A tryptophan on a strand near the target's C-terminus was the most distinctive residue of the binding site, which also included the neighbouring strand, a largely hydrophobic helix and a proline-bearing loop. The target was a copper amine oxidase-like N-terminal domain-containing protein from Clostridia, and the binder was a 94-residue minibinder. All structures and changes in binding were computed, not measured.

Target sequence: MGNKPKTLDAPPYLSDSGRTMLPFRFLGEALGAQVDWENSTRSVIYRLGGRTVTMRIGSPTATVDGRKVQLDSPPQLVNNRTMVPLRAISELLGARVEWDNNTRTASIYP

Starting binder: DDRVIKIFLQKIGGKNVFIVVILNRKTSKIEDLRIFFYDKNGKEIEKPVYFPKGEFSIEKLKEKLKKYVKKMSKKEKKHFEKFLETLKKIVKNQ

A model of the two together, with the target as the first chain:
Amino acid sequence: MGNKPKTLDAPPYLSDSGRTMLPFRFLGEALGAQVDWENSTRSVIYRLGGRTVTMRIGSPTATVDGRKVQLDSPPQLVNNRTMVPLRAISELLGARVEWDNNTRTASIYP
Amino acid sequence: DDRVIKIFLQKIGGKNVFIVVILNRKTSKIEDLRIFFYDKNGKEIEKPVYFPKGEFSIEKLKEKLKKYVKKMSKKEKKHFEKFLETLKKIVKNQ
């Protein structure tokens, strides 16, 4: 077991397109990933199970082990915290995500 | 890793109320439960509520939410009741 989440830095929210957005460090730590921030490029780096996922604020392009992939919702700054798309990032890190419309619940299985 | 993260995205009395639960997948025990309160624009409207392991109950949840629950629309109430049913099942396994 890696790091346990200690606090959410900023609130989760639904984007205008309906994507669930979460603080990048909370999401990564909840999934058991090593989480790094590169200030010079304003980038989030996740390492889990031999994968490296990198994304930059405002960019719809992430990389997975150097290969470019497109994000539906780019990382964004909200209240000075970097927010990332829950499903996209979780799936890039190998987690399974389920959505239940009846309960409005996202379930993430790392 | 045996964790499941559940994020309940509720709208209650026109406010966004997000309940984040971390469960042990095999035991169904709640390890962490937090509630976040936002207006429609995503601004925090009160401090988050945190329930440490073993300190959560549906009654405590309802007490924390009662001022928003008073203002629920019929659509919000329908989703909220289903959310409570799901959460009650989780709590029964504690």

The binder's first strand paired with the target's last, with binder I5, I7 and L9 forming backbone hydrogen bonds to target I108, A106 and R104, respectively. Binder L9 also rested on the target's tryptophan, W99. Each candidate carried two changes to the baseline, the best binder up to that point.

## F18Y and Y38I

Binder F18, on the second strand, lay against target P12 and Y13, and binder Y38, on the third, against target P11 and P12. For the F18Y/Y38I candidate, predicted binding persisted essentially unchanged. The new tyrosine kept both partners, while the isoleucine kept only target P11. Fresh packing elsewhere, including binder I22 on target F26, may have compensated. The starting design remained the baseline.

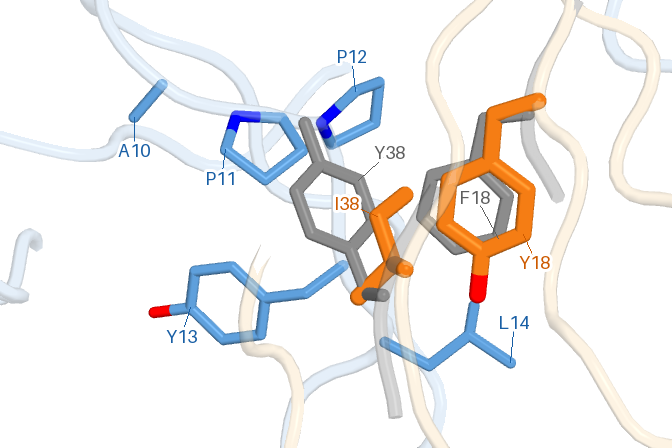
F18Y and Y38I beside target P11, P12 and Y13, with old side chains gray, new ones orange and target residues blue. In every panel, a dashed line is a polar contact in that particular model; the text follows the consensus of the predictions, so the two can differ.

## F8Y and Y38L

F8Y altered a first-strand ring resting on target T105, and Y38L replaced the ring on target P11 and P12. The modelled association was about as strong as in the baseline, which was retained. Binder Y8 still met target T105 and binder L38 met target P11, suggesting that the added hydroxyl and the lost ring mattered little.

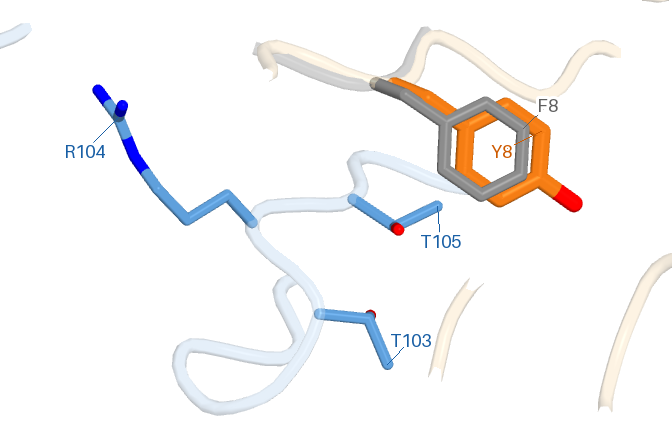
F8Y beside target T103, R104 and T105.

## R25H and Y38W

Binder loop residue R25 touched target Y109 and lay near the like-charged target R96, while binder Y38 covered the target's two loop prolines. With R25H and Y38W made, binding was predicted to be largely untouched, and neither was kept. The histidine had no lasting contact, and the tryptophan lay on target A10 and P11. Relief of repulsion may have balanced the lost packing.

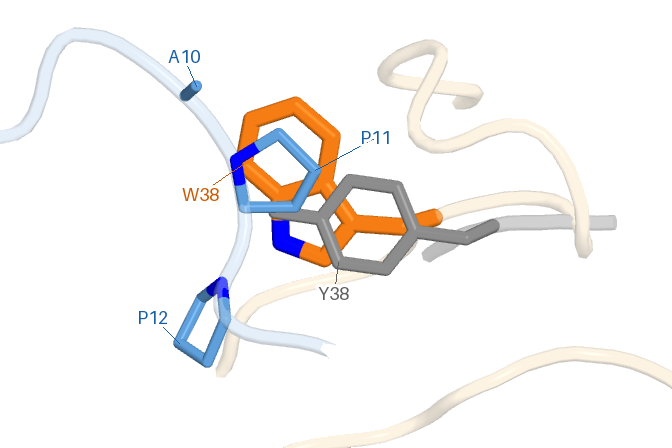
Y38W beside target A10, P11 and P12.

## L9P and I22V

Binder L9 sat among target L14, T20 and W99, whereas binder I22, on the second strand, only grazed target P5. L9P with I22V yielded a binder computed to grip about as firmly as the baseline, which stayed. The pose shifted, and the proline, which lacks an amide hydrogen, met target P12 without bonding to target R104. Binder F18 and Y38 now reached target F26, perhaps offsetting that loss.

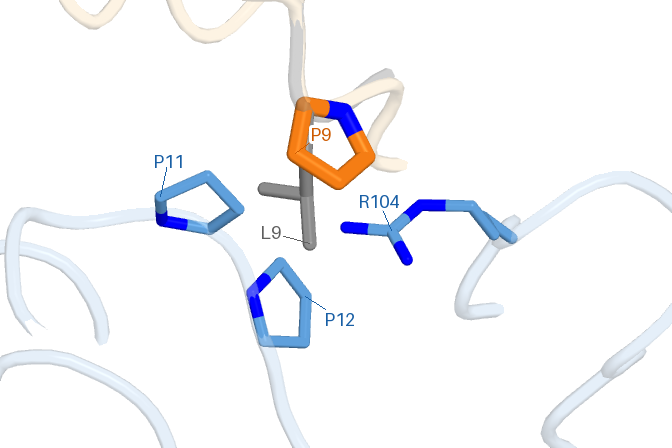
L9P near target P11, P12 and R104, with the old binder laid onto the new pose.

## L9I and H79N

L9I altered the same leucine, and H79N replaced a second-helix histidine that leaned on target R104 and hydrogen-bonded to the backbone of target N102. The pair was expected to leave binding as it was and was not adopted. The isoleucine preserved the strand pairing and the contact with target W99. The asparagine only brushed target R104, but a new hydrogen bond from binder K82 to target N102 may have made up the difference.

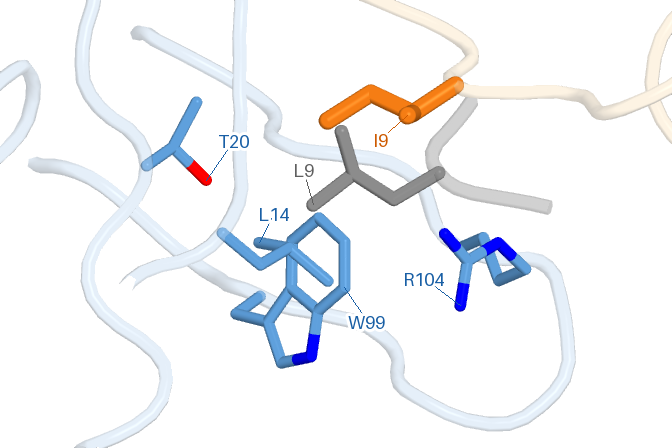
L9I among target L14, T20, W99 and R104.

## I5P and R25E

Binder I5, in the paired strand, lay against target A30 and I108, and binder R25 against target Y109. For the I5P/R25E candidate, predicted binding deteriorated sharply, and both changes were discarded. The proline kept a backbone bond to target I108 but lost target A30, and the glutamate scarcely reached target Y109. Reduced packing and proline's poor fit in a strand were plausible causes, although the two changes could not be separated.

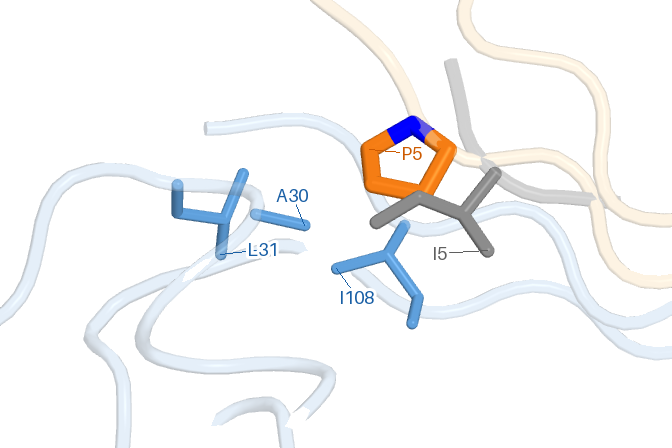
I5P beside target A30, L31 and I108.

## K6P and F18Q

K6P removed a first-strand lysine hydrogen-bonded to target S107, and F18Q removed the ring on target P12 and Y13. The predicted association was far weaker than in the baseline, which stood. The binder could not be placed reliably, so no new contacts could be read. Proline may have distorted the strand, glutamine may have been too polar for its surroundings, or both.

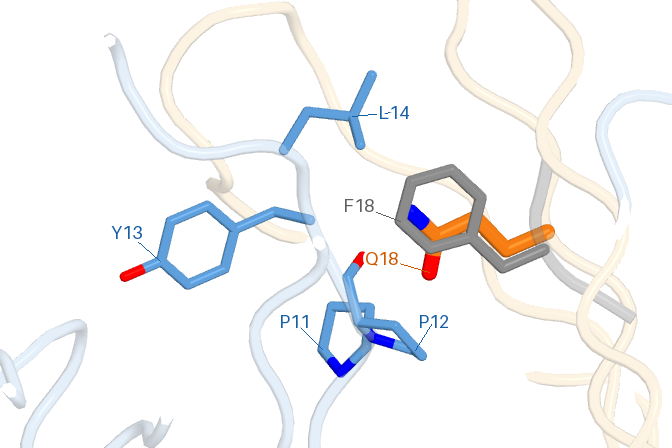
F18Q beside target P11, P12, Y13 and L14.

## D1S and N41D

Neither the binder's N-terminal D1 nor its loop residue N41 had a stable partner on the target. With D1S and N41D made, binding was predicted to be greatly improved, and this candidate became the baseline. The serine rested on target P110, and the aspartate skimmed target A10, P11, N79 and R81, the last offering an opposite charge. Binder I7 also gained target F26 and A30, and binder L9 gained target L22. Better seating on this hydrophobic surface may explain the gain, though neither change could be credited alone.

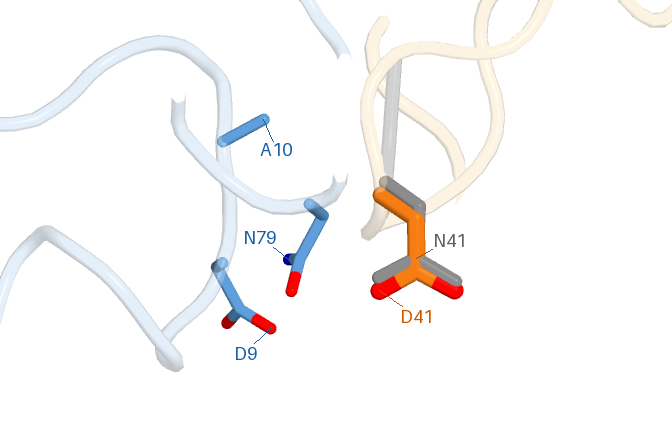
N41D near target D9, A10 and N79, with the old binder laid onto the new pose.

## F18L and R25Y

In the new baseline, binder F18 touched target P11, P12, L22 and F26, and binder R25 still met target Y109. F18L with R25Y yielded a binder modelled to grip far less firmly, and it was set aside. The leucine hardly reached target P12, and the tyrosine found no steady partner. As the pose shifted, binder I7 and L9 lost their recently gained contacts, suggesting that the phenylalanine had helped seat the binder.

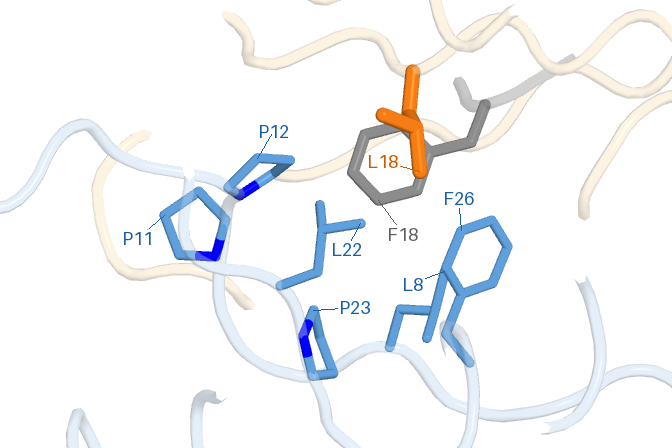
F18L among target P11, P12, L22 and F26.

## F8H and N16L

Binder F8 lay on target T105, and binder N16, on the second strand, hydrogen-bonded to the backbone of target P11. F8H with N16L was expected to weaken binding and was not kept. The histidine formed hydrogen bonds to target T105 and the backbone of target T103 and R104, while the leucine met target P12. These gains apparently did not repay lost hydrophobic packing, including that of binder L9 on target L22.

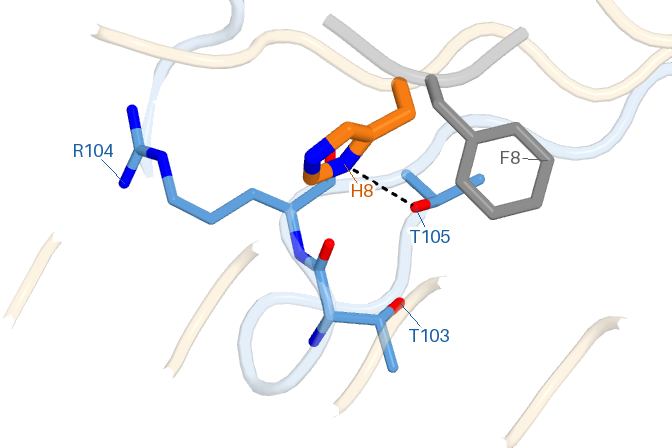
F8H beside target T103, R104 and T105.

## F36Y and G42M

Binder F36, on the third strand, lay against target F26 and E29, while binder loop residue G42 only skirted target A10, P11 and R81. For the F36Y/G42M candidate, predicted binding improved, and both changes entered the baseline. The tyrosine stayed on target F26 and added a hydrogen bond to target E29. The methionine reached target P23 and M83, and the adjacent binder D41 bonded to target N79. Both the hydroxyl and the new nonpolar side chain plausibly contributed.

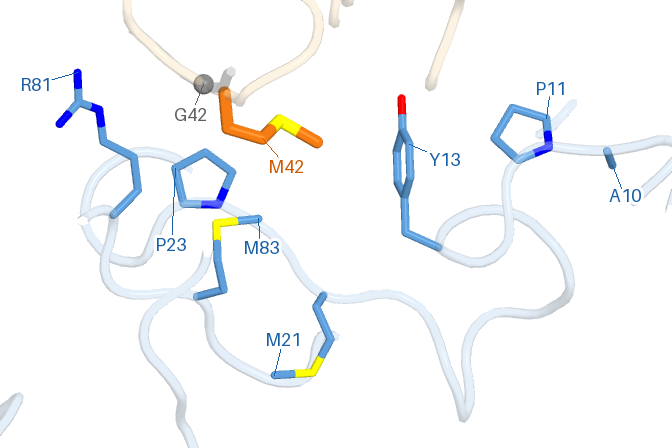
G42M near target P23, R81 and M83.

## R3Y and L9R

R3Y replaced a first-strand arginine that brushed target I108, Y109 and P110, and L9R replaced the leucine on target L22 and W99. The computed association was weaker than in the baseline, which was retained. In a shifted pose, the tyrosine met target N3 and P5, and binder I7 left target F26 and A30. The new arginine bonded to target T20 but lost target L22 and lay near target R104, where like charges may have repelled.

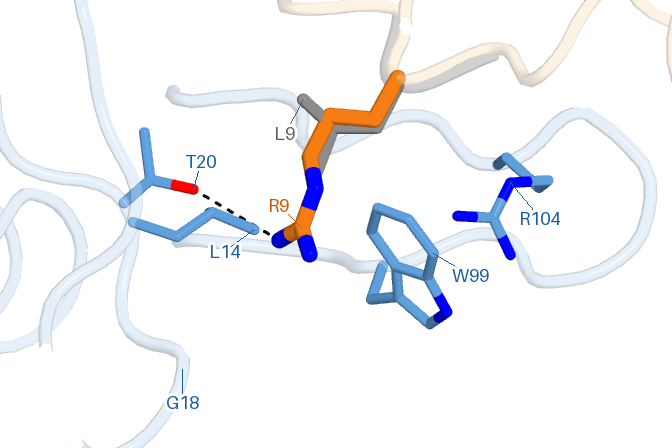
L9R among target T20, W99 and R104, with the old binder laid onto the new pose.

## R3V and F18V

Binder R3 lay at the fringe of the interface, whereas binder F18 now rested on target L22 and F26. With R3V and F18V made, binding was predicted to be compromised, and neither was carried forward. Binder V3 grazed target P110, and binder V18 moved to target L8 and P12 as the pose shifted. Valine was probably too short to replace the ring against the target's helix.

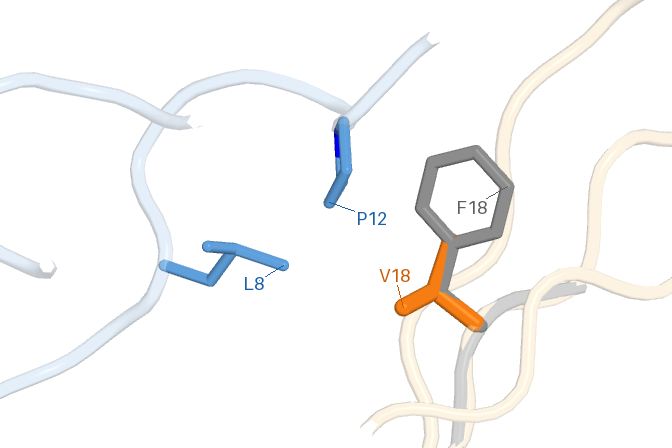
F18V near target L8 and P12, with the old binder laid onto the new pose.

## R3I and L9I

Binder R3 lightly touched the target's C-terminus, and binder L9 contacted target L22 and W99. R3I with L9I yielded a binder predicted to grip about as firmly as the baseline, which stayed. Binder I3 settled on target P110, while binder I9 lost target L22 but kept target W99 and the strand pairing. Isoleucine suits strands, and the small gain and loss may have cancelled.

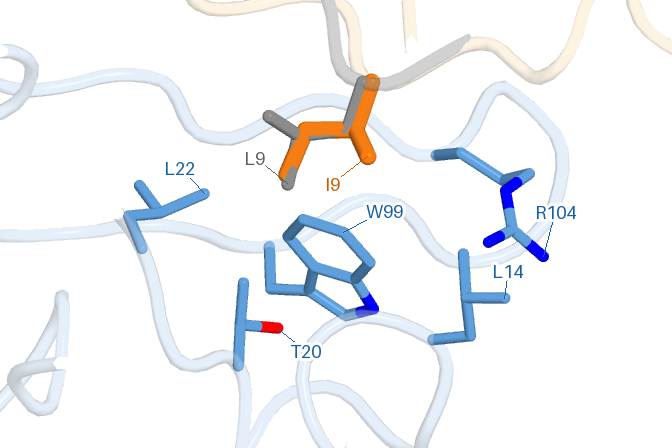
L9I among target L22, W99 and R104.

## D41N and H79N

Binder D41 hydrogen-bonded to target N79, and binder H79 to target R104. D41N with H79N was expected to leave binding much as it was, so the baseline held. Binder N41 preserved its bond, suggesting that a negative charge was unnecessary there. The asparagine at binder position 79 scarcely met target R104, but binder K82 again bonded to target N102.

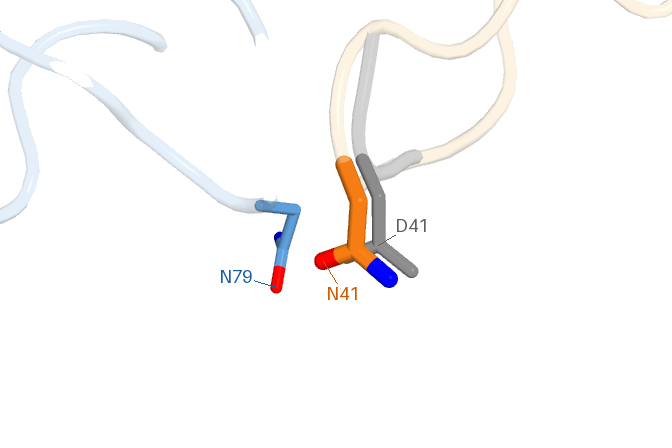
D41N beside target N79.

## V4I and R34I

V4I enlarged a first-strand residue on target Y109, and R34I removed a third-strand arginine bonded to the backbone of target E29. The modelled association was far weaker than in the baseline, and the pair was dropped. Binder I4 kept its partner, but binder I34 only grazed target L8. The pose shifted, taking binder I5 off target L31 and binder I7 off target F26 and A30. Loss of the arginine's bond seemed the likelier cause, though it was not tested alone.

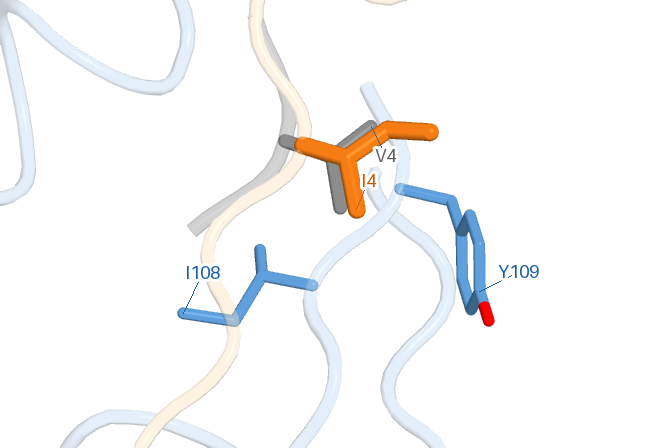
V4I beside target I108 and Y109, with the old binder laid onto the new pose.

## L9F and K75R

Binder L9 lay on target L22 and W99, and binder K75, in the second helix, sat near the like-charged target R104. For the L9F/K75R candidate, predicted binding remained about the same, and neither change was adopted. The phenylalanine additionally reached target L14 and L86, while the arginine made no lasting contact. The extra packing may have been offset as binder I7 lost target A30 and binder D41 lost its bond to target N79.

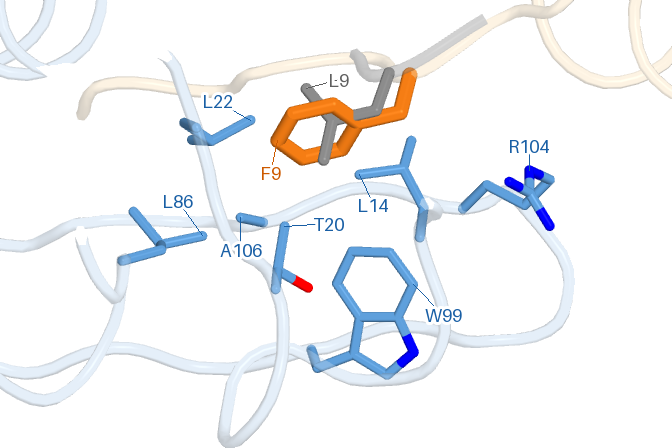
L9F among target L14, L22, L86 and W99.

## The resulting design and the target's preferences

The best design carried D1S, F36Y, N41D and G42M and was predicted, with a confidently modelled interface, to bind far better than the starting design.

Final binder: SDRVIKIFLQKIGGKNVFIVVILNRKTSKIEDLRIYFYDKDMKEIEKPVYFPKGEFSIEKLKEKLKKYVKKMSKKEKKHFEKFLETLKKIVKNQ

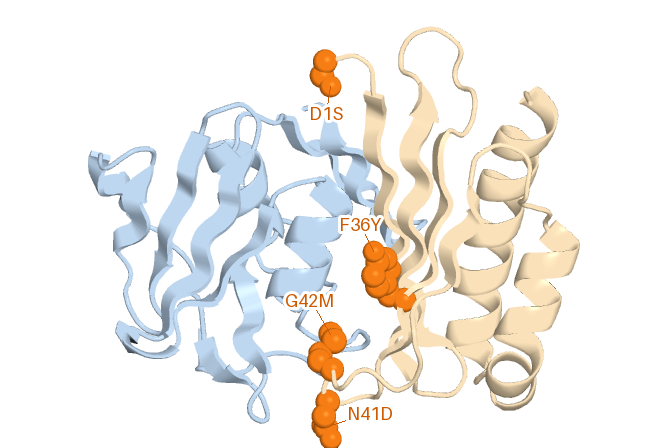
The final complex, with the target pale blue, the binder pale orange and side chains that differ from the start as orange spheres.

The predictions favored a binder strand paired with target R104 to I108, with hydrophobic side chains at binder positions 5 and 7 seated on target F26, A30 and L31. They favored an aromatic ring at binder position 18 over target L22 and F26, and hydrogen-bond donors at binder positions 34 and 36, here arginine and tyrosine, facing target E29. At the margins, they favored serine at binder position 1, aspartate or asparagine at 41 beside target N79, and methionine at 42 against target P23 and M83. Binder position 9 accepted leucine, isoleucine or phenylalanine against target W99, and binder position 38 accepted several hydrophobic residues in the starting design.

Because changes came in pairs, the features to avoid remained inferences. The predictions disfavored candidates with proline at binder position 5 or 6, a non-aromatic residue at 18, arginine at 9, isoleucine at 34, or F8H combined with N16L. Once binder I7 was seated on target F26, every shift in pose that broke this contact came with weaker predicted binding, even when new hydrogen bonds formed elsewhere.